Stepwise mutation of a nanobody against a Steinernema USP8 dimerisation domain-containing protein

The target was a USP8 dimerisation domain-containing protein from Steinernema, possibly a single domain of it, with the sequence: MNSDVLIVLNPKVRFEQLVAKSTVNVQLHPSMPLMRLIDALCLMKRLYEEYFEARNLEYAYMYGMRILSVSKAVVSRQDYCSSMTHIIENKILSKEFYAQMEQIRDAINHTYAKEAELLSKNMQERREQLLSATVSPESEHA

The starting nanobody, numbered sequentially along its chain, was: QVQLQESGGGLVQPGGSLRLSCAASGTGAILILAGWYRQAPGKERELVASITITGSAKYAESVEGRFTISRDNVKNTLYLQMNSLKPEDTAMYYCRDRFTDSWGQGTQVTVSS

Computed backbone of the complex, before any changes:
């Protein structure tokens, strides 16, 4: 069985793989200017919004999780200060952003579950058709 | 894949304290919008406390003032300090990351004289 087919049949594994490629192992070089990271977050937020508006939910999820990963690293820096809190908490990680990310997560899981159900049904119907074709009743006449 | 492991549960007398920990590990391990949930026998799982990556915390009314949630973003660890424990706090306590929909296996907290 094709590995892609096996993954589609298992929505939980499929979502775990999306999570894995959506999370960035952020190793911030200590000399990286914090404001450059904030500028990158703003750019990523615009890309996220474009994907969300286009209903490209997997890419929206990936960029949203990347925004969260980088934001986590930013707020953990020793040079992070309270004057930057407005940008991170109100512009980047807004209440709307958090609500959208939960909606995206739910929509993706719903789609994965629906696609798994459809594929499983189609595979079962094909298997039954093949069995029916190999076991044909014969009519005998006198 | 992300693995969440709770620890710090146990048996304690009323009025006592416990500190729960949740360590996140595995490829892409992140505690983003993380929280503690609990489930008492015969009851539905309920949110106890949650915390954002910037440290903003929210609490269930039943535990506010007694419990404190915190996080260590460098260690990728979530904590729940539980003070002034009551018998009604007896439950299995679970760690969760809401965006990755990841759950720990749980740690039992039993408050009994």

All structures and binding outcomes described here are computed predictions, with no experimental measurement behind them.

The first step, F99I in CDR3, gave a better predicted binder. Phe99 had lain against the target's Leu68, Tyr98, Met101 and Glu102. Of these, Ile99 retained only Met101, along with a backbone hydrogen bond to target Tyr61, but the binder's Ile30, Ile32 and Thr52 gained contacts with target Lys72, Met65 and Tyr98, respectively. The smaller hydrophobic side chain may have let the neighbouring loops settle closer. This design became the current lead.

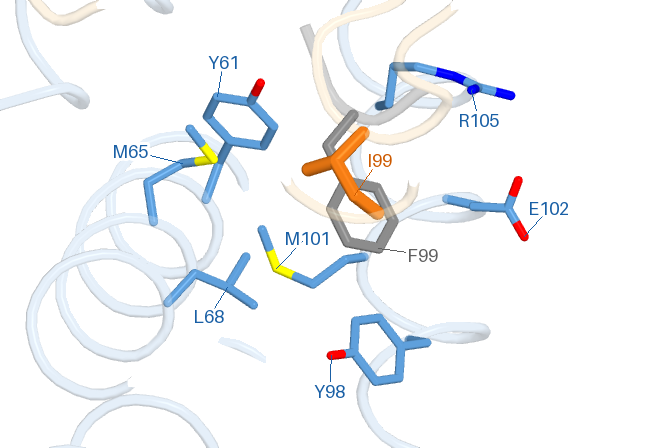
F99I near target Tyr61, Leu68 and Met101, with the old side chain in gray, the new one in orange and target residues in blue. The close-ups each come from a single predicted structure, whose polar contacts are dashed; a bond that most other predictions lack is treated as absent in the text.

With I99R at the same position, the modelled interaction became much weaker. Arg99 touched target Met65 but lost both the Met101 contact and the hydrogen bond to Tyr61. A long, charged side chain probably suited this largely nonpolar patch poorly, especially with the target's Arg105 nearby. Ile99 was kept.

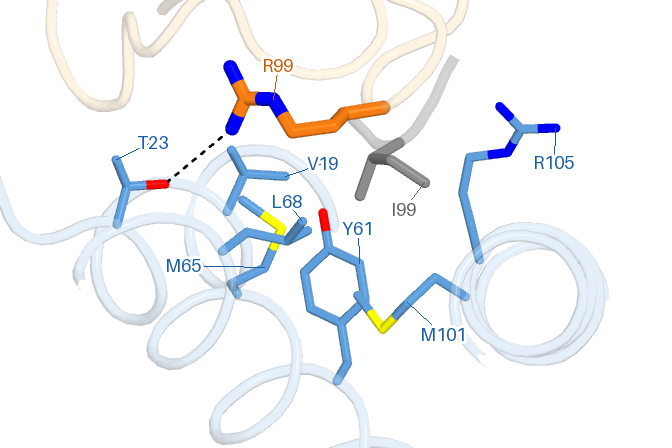
I99R among target Tyr61, Met65, Met101 and Arg105.

The next mutation, D101Y in CDR3, was expected to hurt binding. Asp101 had rested against target Arg105, whereas Tyr101 also reached Phe15 and Asn109 and formed hydrogen bonds to Arg105 and Asp106. These added contacts did not explain the decline, although removing a negative charge beside the arginine may have contributed. The mutation was discarded.

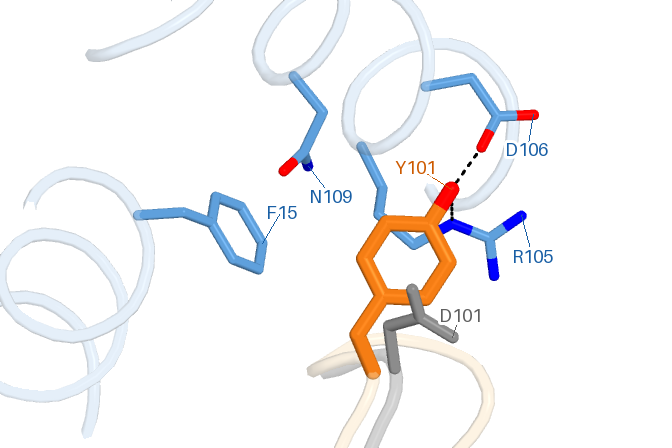
D101Y beside target Phe15, Arg105, Asp106 and Asn109.

Combining L33A in CDR1 with R96K and D101I in CDR3 produced a far poorer predicted binder. Ala33 met target Tyr98, which Leu33 had only grazed, and Lys96 left a positive charge near target Arg105, as Arg96 had done. Ile101 added contacts with target Lys12 and Phe15, while the binder's Ile30 lost Ser69 and Lys72 and its Ile32 lost Met65. The acidic residue at 101 had again been removed, but no single mutation could be blamed, and none was retained.

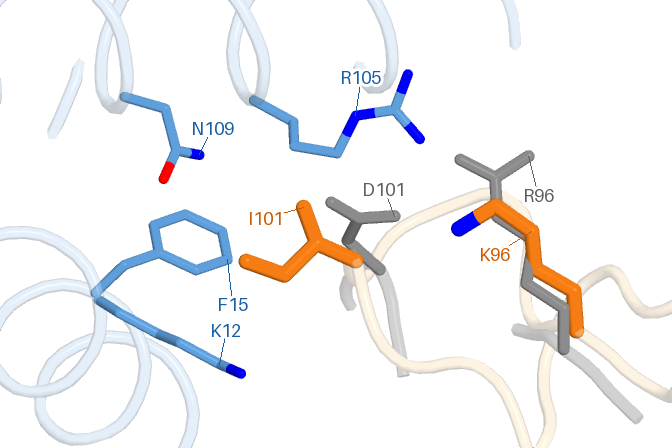
D101I and R96K near target Lys12, Phe15, Arg105 and Asn109.

K58N in CDR2 left predicted binding essentially unchanged. Lys58 had sat near the target's similarly charged Lys95, and Asn58 made no consistent contact. Any repulsion at this edge of the interface was apparently minor, so the current lead stood.

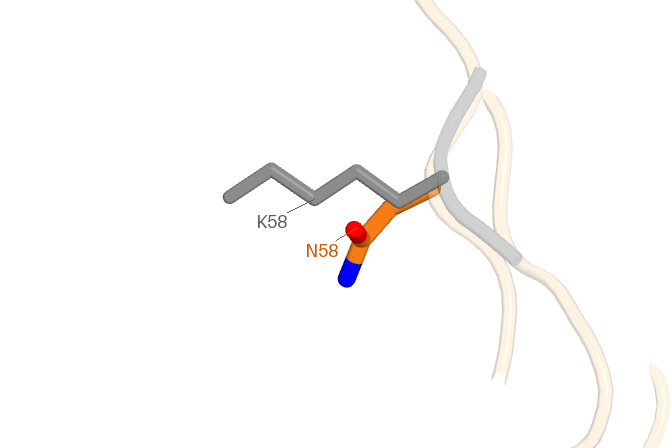
K58N, with no target residue close enough to be drawn.

I30N in CDR1 made little difference to the modelled interaction. Ile30 had pressed against target Ser69 and Lys72, whereas Asn30 only brushed these residues and Thr23. The position evidently did not need a hydrophobic side chain, but the mutation was not adopted at this step.

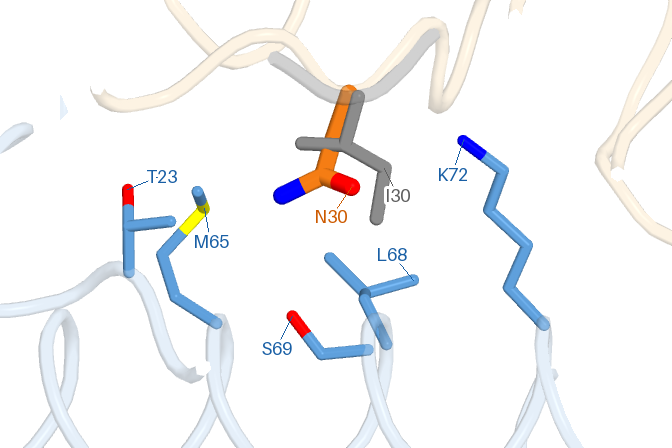
I30N near target Thr23, Ser69 and Lys72.

The design carrying I53Q in CDR2 was predicted to bind much more weakly. Ile53 had fitted against target Leu68 and Lys72. Gln53 stayed on Leu68 and hydrogen-bonded to its backbone but lost Lys72, as did the binder's framework residue Asn73. One hydrogen bond seemingly could not repay the cost of placing a polar amide where a branched hydrocarbon had been, and Ile53 remained.

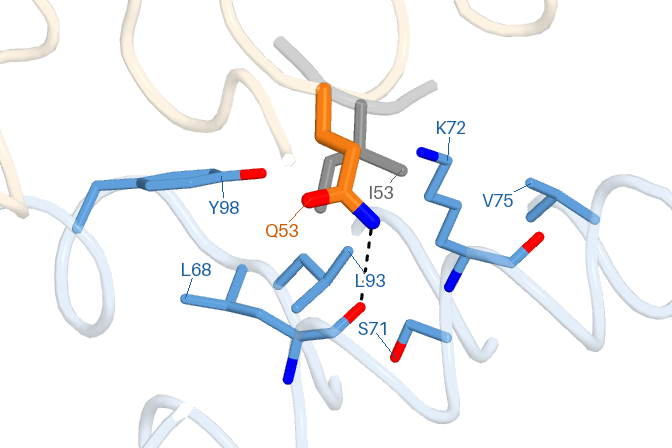
I53Q among target Leu68, Ser71, Lys72 and Leu93.

L31M in CDR1 was expected neither to help nor to hurt. Both leucine and methionine made only glancing contact with target Lys72, suggesting that this side chain contributed little. The current lead was unchanged.

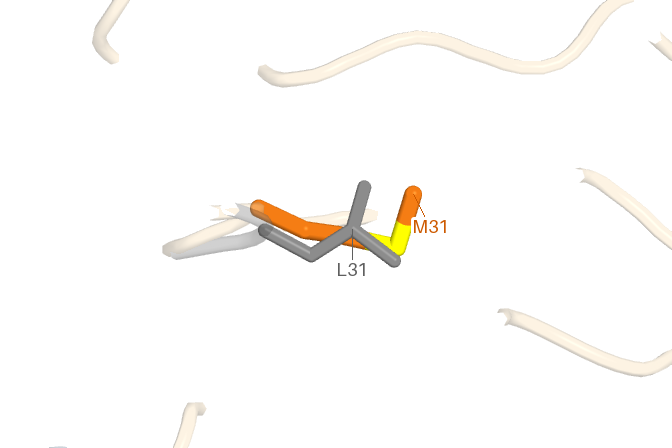
L31M, with no target residue near enough to be shown.

When I30N and L33Y in CDR1 were combined with T54V in CDR2, the modelled interaction became stronger. Asn30 now hydrogen-bonded to target Ser69 and Lys72, and Tyr33 lay against target Tyr98 and Glu102, which leucine had scarcely reached. Val54 gave up threonine's hydrogen bond to target Glu89 but stayed in contact with it and added Thr85. The binder's Ser56 took over hydrogen bonding to Glu89, and the backbone of its Leu31 bonded to Lys72. This step alone could not apportion the credit, and all three mutations entered the current lead.

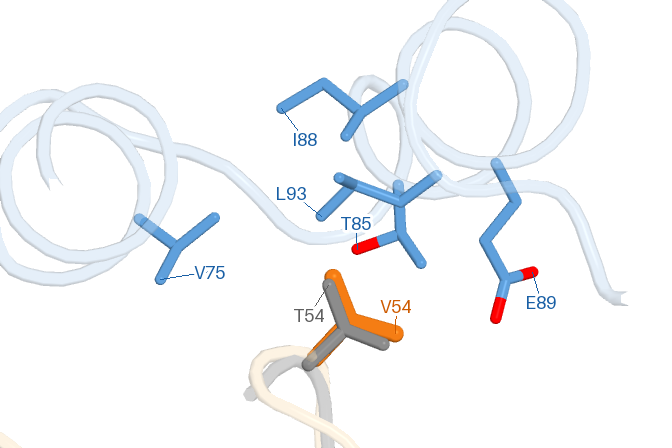
T54V beside target Thr85, Ile88 and Glu89.

Reverting one of them, with Y33L, gave a poorer predicted binder. Leu33 touched target Tyr98 but not Glu102, and the hydrogen bond from the binder's Leu31 to target Lys72 disappeared. This isolated a contribution from Tyr33, whose broad ring presumably spanned the two target residues better. The tyrosine was kept.

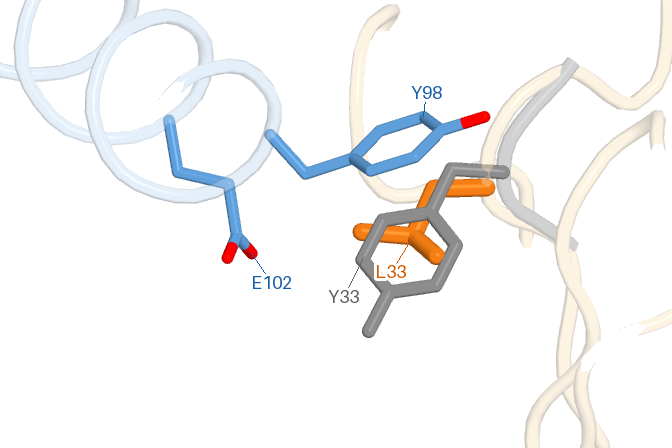
Y33L opposite target Tyr98 and Glu102.

Y33M was expected to hurt binding severely. Met33 likewise held target Tyr98 and lost Glu102, and the binder's Asn30 no longer bonded to target Ser69. A flexible hydrophobic chain appeared to be no substitute for the ring, and it was rejected.

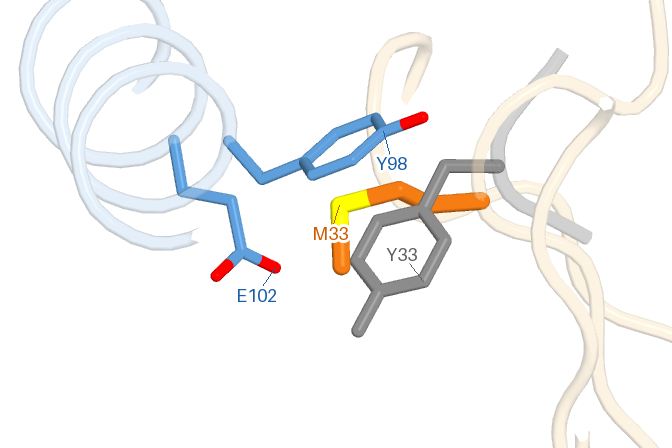
Y33M facing target Tyr98 and Glu102.

With Y33R, the design was predicted to bind far more weakly. Arg33 maintained the contact with target Tyr98 and formed a salt bridge to Glu102, but the binder's Leu31 lost its bond to Lys72 and its Ile32 lost Met65. Reaching the glutamate, even with a complementary charge, was therefore insufficient. The three replacements together suggested that tyrosine's shape mattered, perhaps by holding CDR1 in position, and Tyr33 stayed.

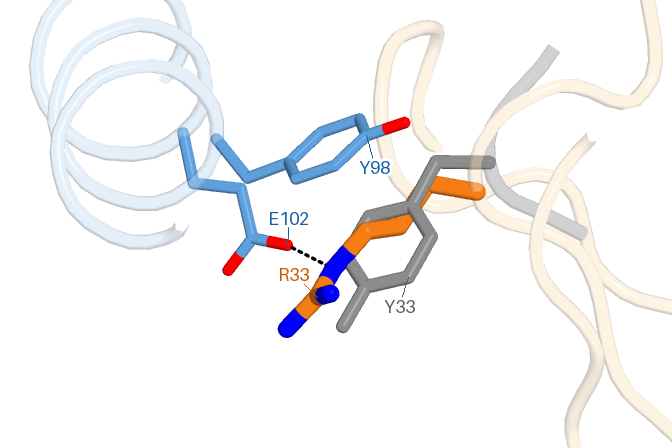
Y33R next to target Tyr98 and Glu102.

The following step joined I32Y, K58D and T100Y, one in each CDR, and predicted binding stayed about level. Tyr32 added target Ser69 and Lys72 to isoleucine's contacts with Met65 and Leu68. Asp58 only skimmed target Lys95, and Tyr100 kept Val19 while exchanging Met65 for Phe15. Elsewhere, the binder's Ile53 lost Leu68, and CDR1 lost hydrogen bonds to Ser69 and Lys72. Gains and losses may have cancelled, and the set was not carried forward.

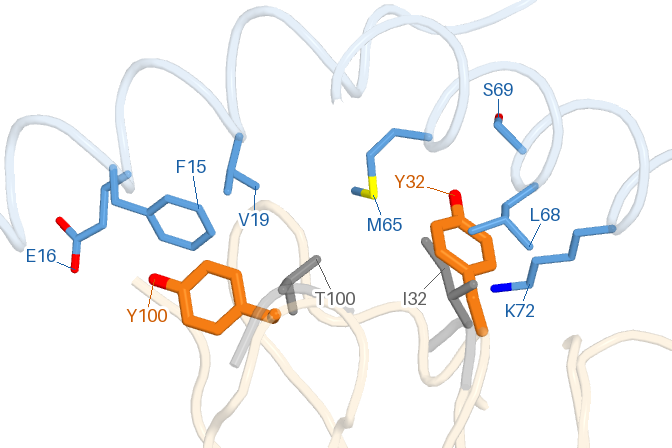
I32Y and T100Y near target Phe15, Val19, Met65, Leu68, Ser69 and Lys72.

I32F on its own yielded a design predicted to bind more tightly. Phe32 covered target Met65, Leu68, Ser69 and Lys72, where isoleucine had reached only the first two. The binder's Thr27 gained contacts with target Ala20 and Thr23, and the backbone of Asn30 bonded to Lys72, although the Asn30 bond to Ser69 and the Leu31 bond to Lys72 were lost. The flat ring probably covered this helical surface more fully. Tyr32 had reached the same residues without a net gain, which could have reflected either its hydroxyl or the accompanying mutations. The Phe32 design became the current lead.

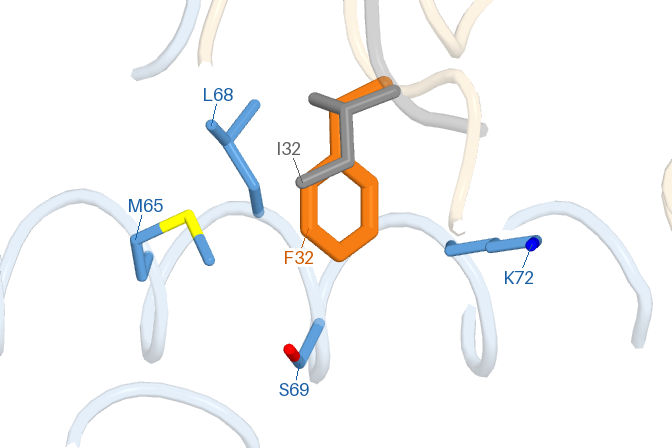
I32F against target Met65, Leu68, Ser69 and Lys72.

I99T weakened the modelled interaction. Thr99 preserved the backbone hydrogen bond to target Tyr61 but lost the nonpolar contacts that Ile99 by then made with Tyr61, Leu68 and Met101. Taken with the phenylalanine and arginine results, this pointed to a site best filled by a medium-sized hydrophobic residue. Ile99 was retained.

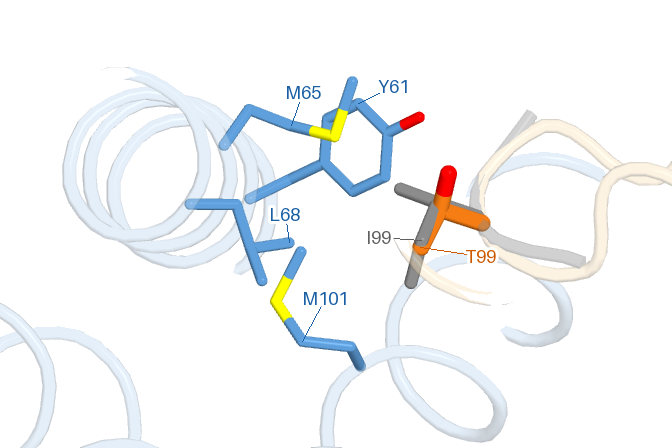
I99T among target Tyr61, Leu68 and Met101.

T52S and S56N in CDR2, together with T100Y in CDR3, made a much poorer predicted binder. Ser52 still touched target Tyr98 and Tyr100 still touched Val19, but Asn56 lacked serine's hydrogen bond to target Glu89. The binder also lost the backbone bond from Ile99 to Tyr61 and the contact of Val54 with Thr85. The missing hydrogen bonds were plausible causes, though the mutations were not tested separately, and all three were dropped.

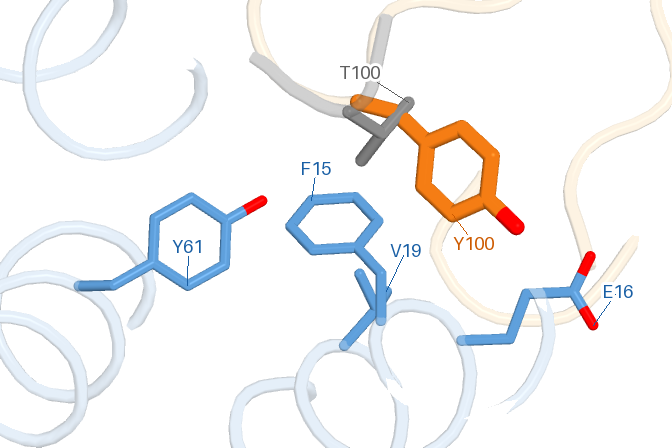
T100Y near target Phe15, Glu16, Val19 and Tyr61.

The best design overall carried I30N, I32F, L33Y, T54V and F99I. It had a confidently modelled interface and was predicted to bind far more tightly than the starting nanobody. Its sequence was: QVQLQESGGGLVQPGGSLRLSCAASGTGANLFYAGWYRQAPGKERELVASITIVGSAKYAESVEGRFTISRDNVKNTLYLQMNSLKPEDTAMYYCRDRITDSWGQGTQVTVSS

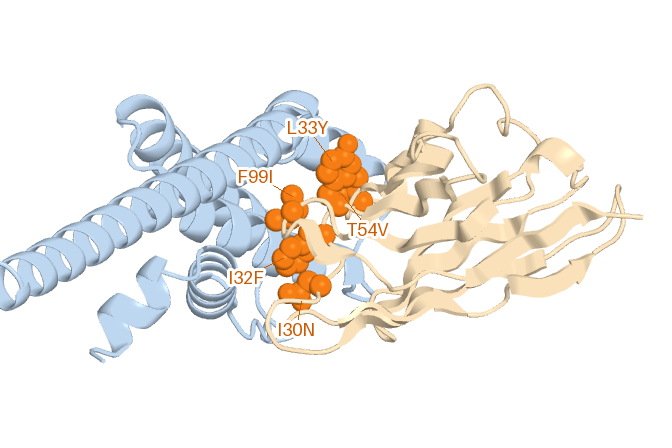
The final complex, with the target in pale blue, the binder in pale orange and the side chains that differ from the start as orange spheres.

On this largely helical target surface, the predictions favored two aromatic residues in CDR1: Phe32 across target Met65, Leu68, Ser69 and Lys72, and Tyr33 against target Tyr98 and Glu102. They also favored branched hydrophobic side chains at two binder positions, Ile53 beside target Ser71, Lys72 and Leu93, and Ile99 against target Tyr61, Leu68 and Met101. Around these, the best model placed the binder's Asn30 and Asn76 in hydrogen bonds with Lys72, Ser56 with Glu89, and Arg98 in a salt bridge with Glu102, although their individual worth was not established. Asp101 was best left beside target Arg105, while binder positions 30, 31 and 58 tolerated the single changes tried. The predictions argued against polar or charged replacements at 53 and 99, against leucine, methionine or arginine at 33, and against assuming that an extra hydrogen bond or salt bridge would compensate for a poorer fit.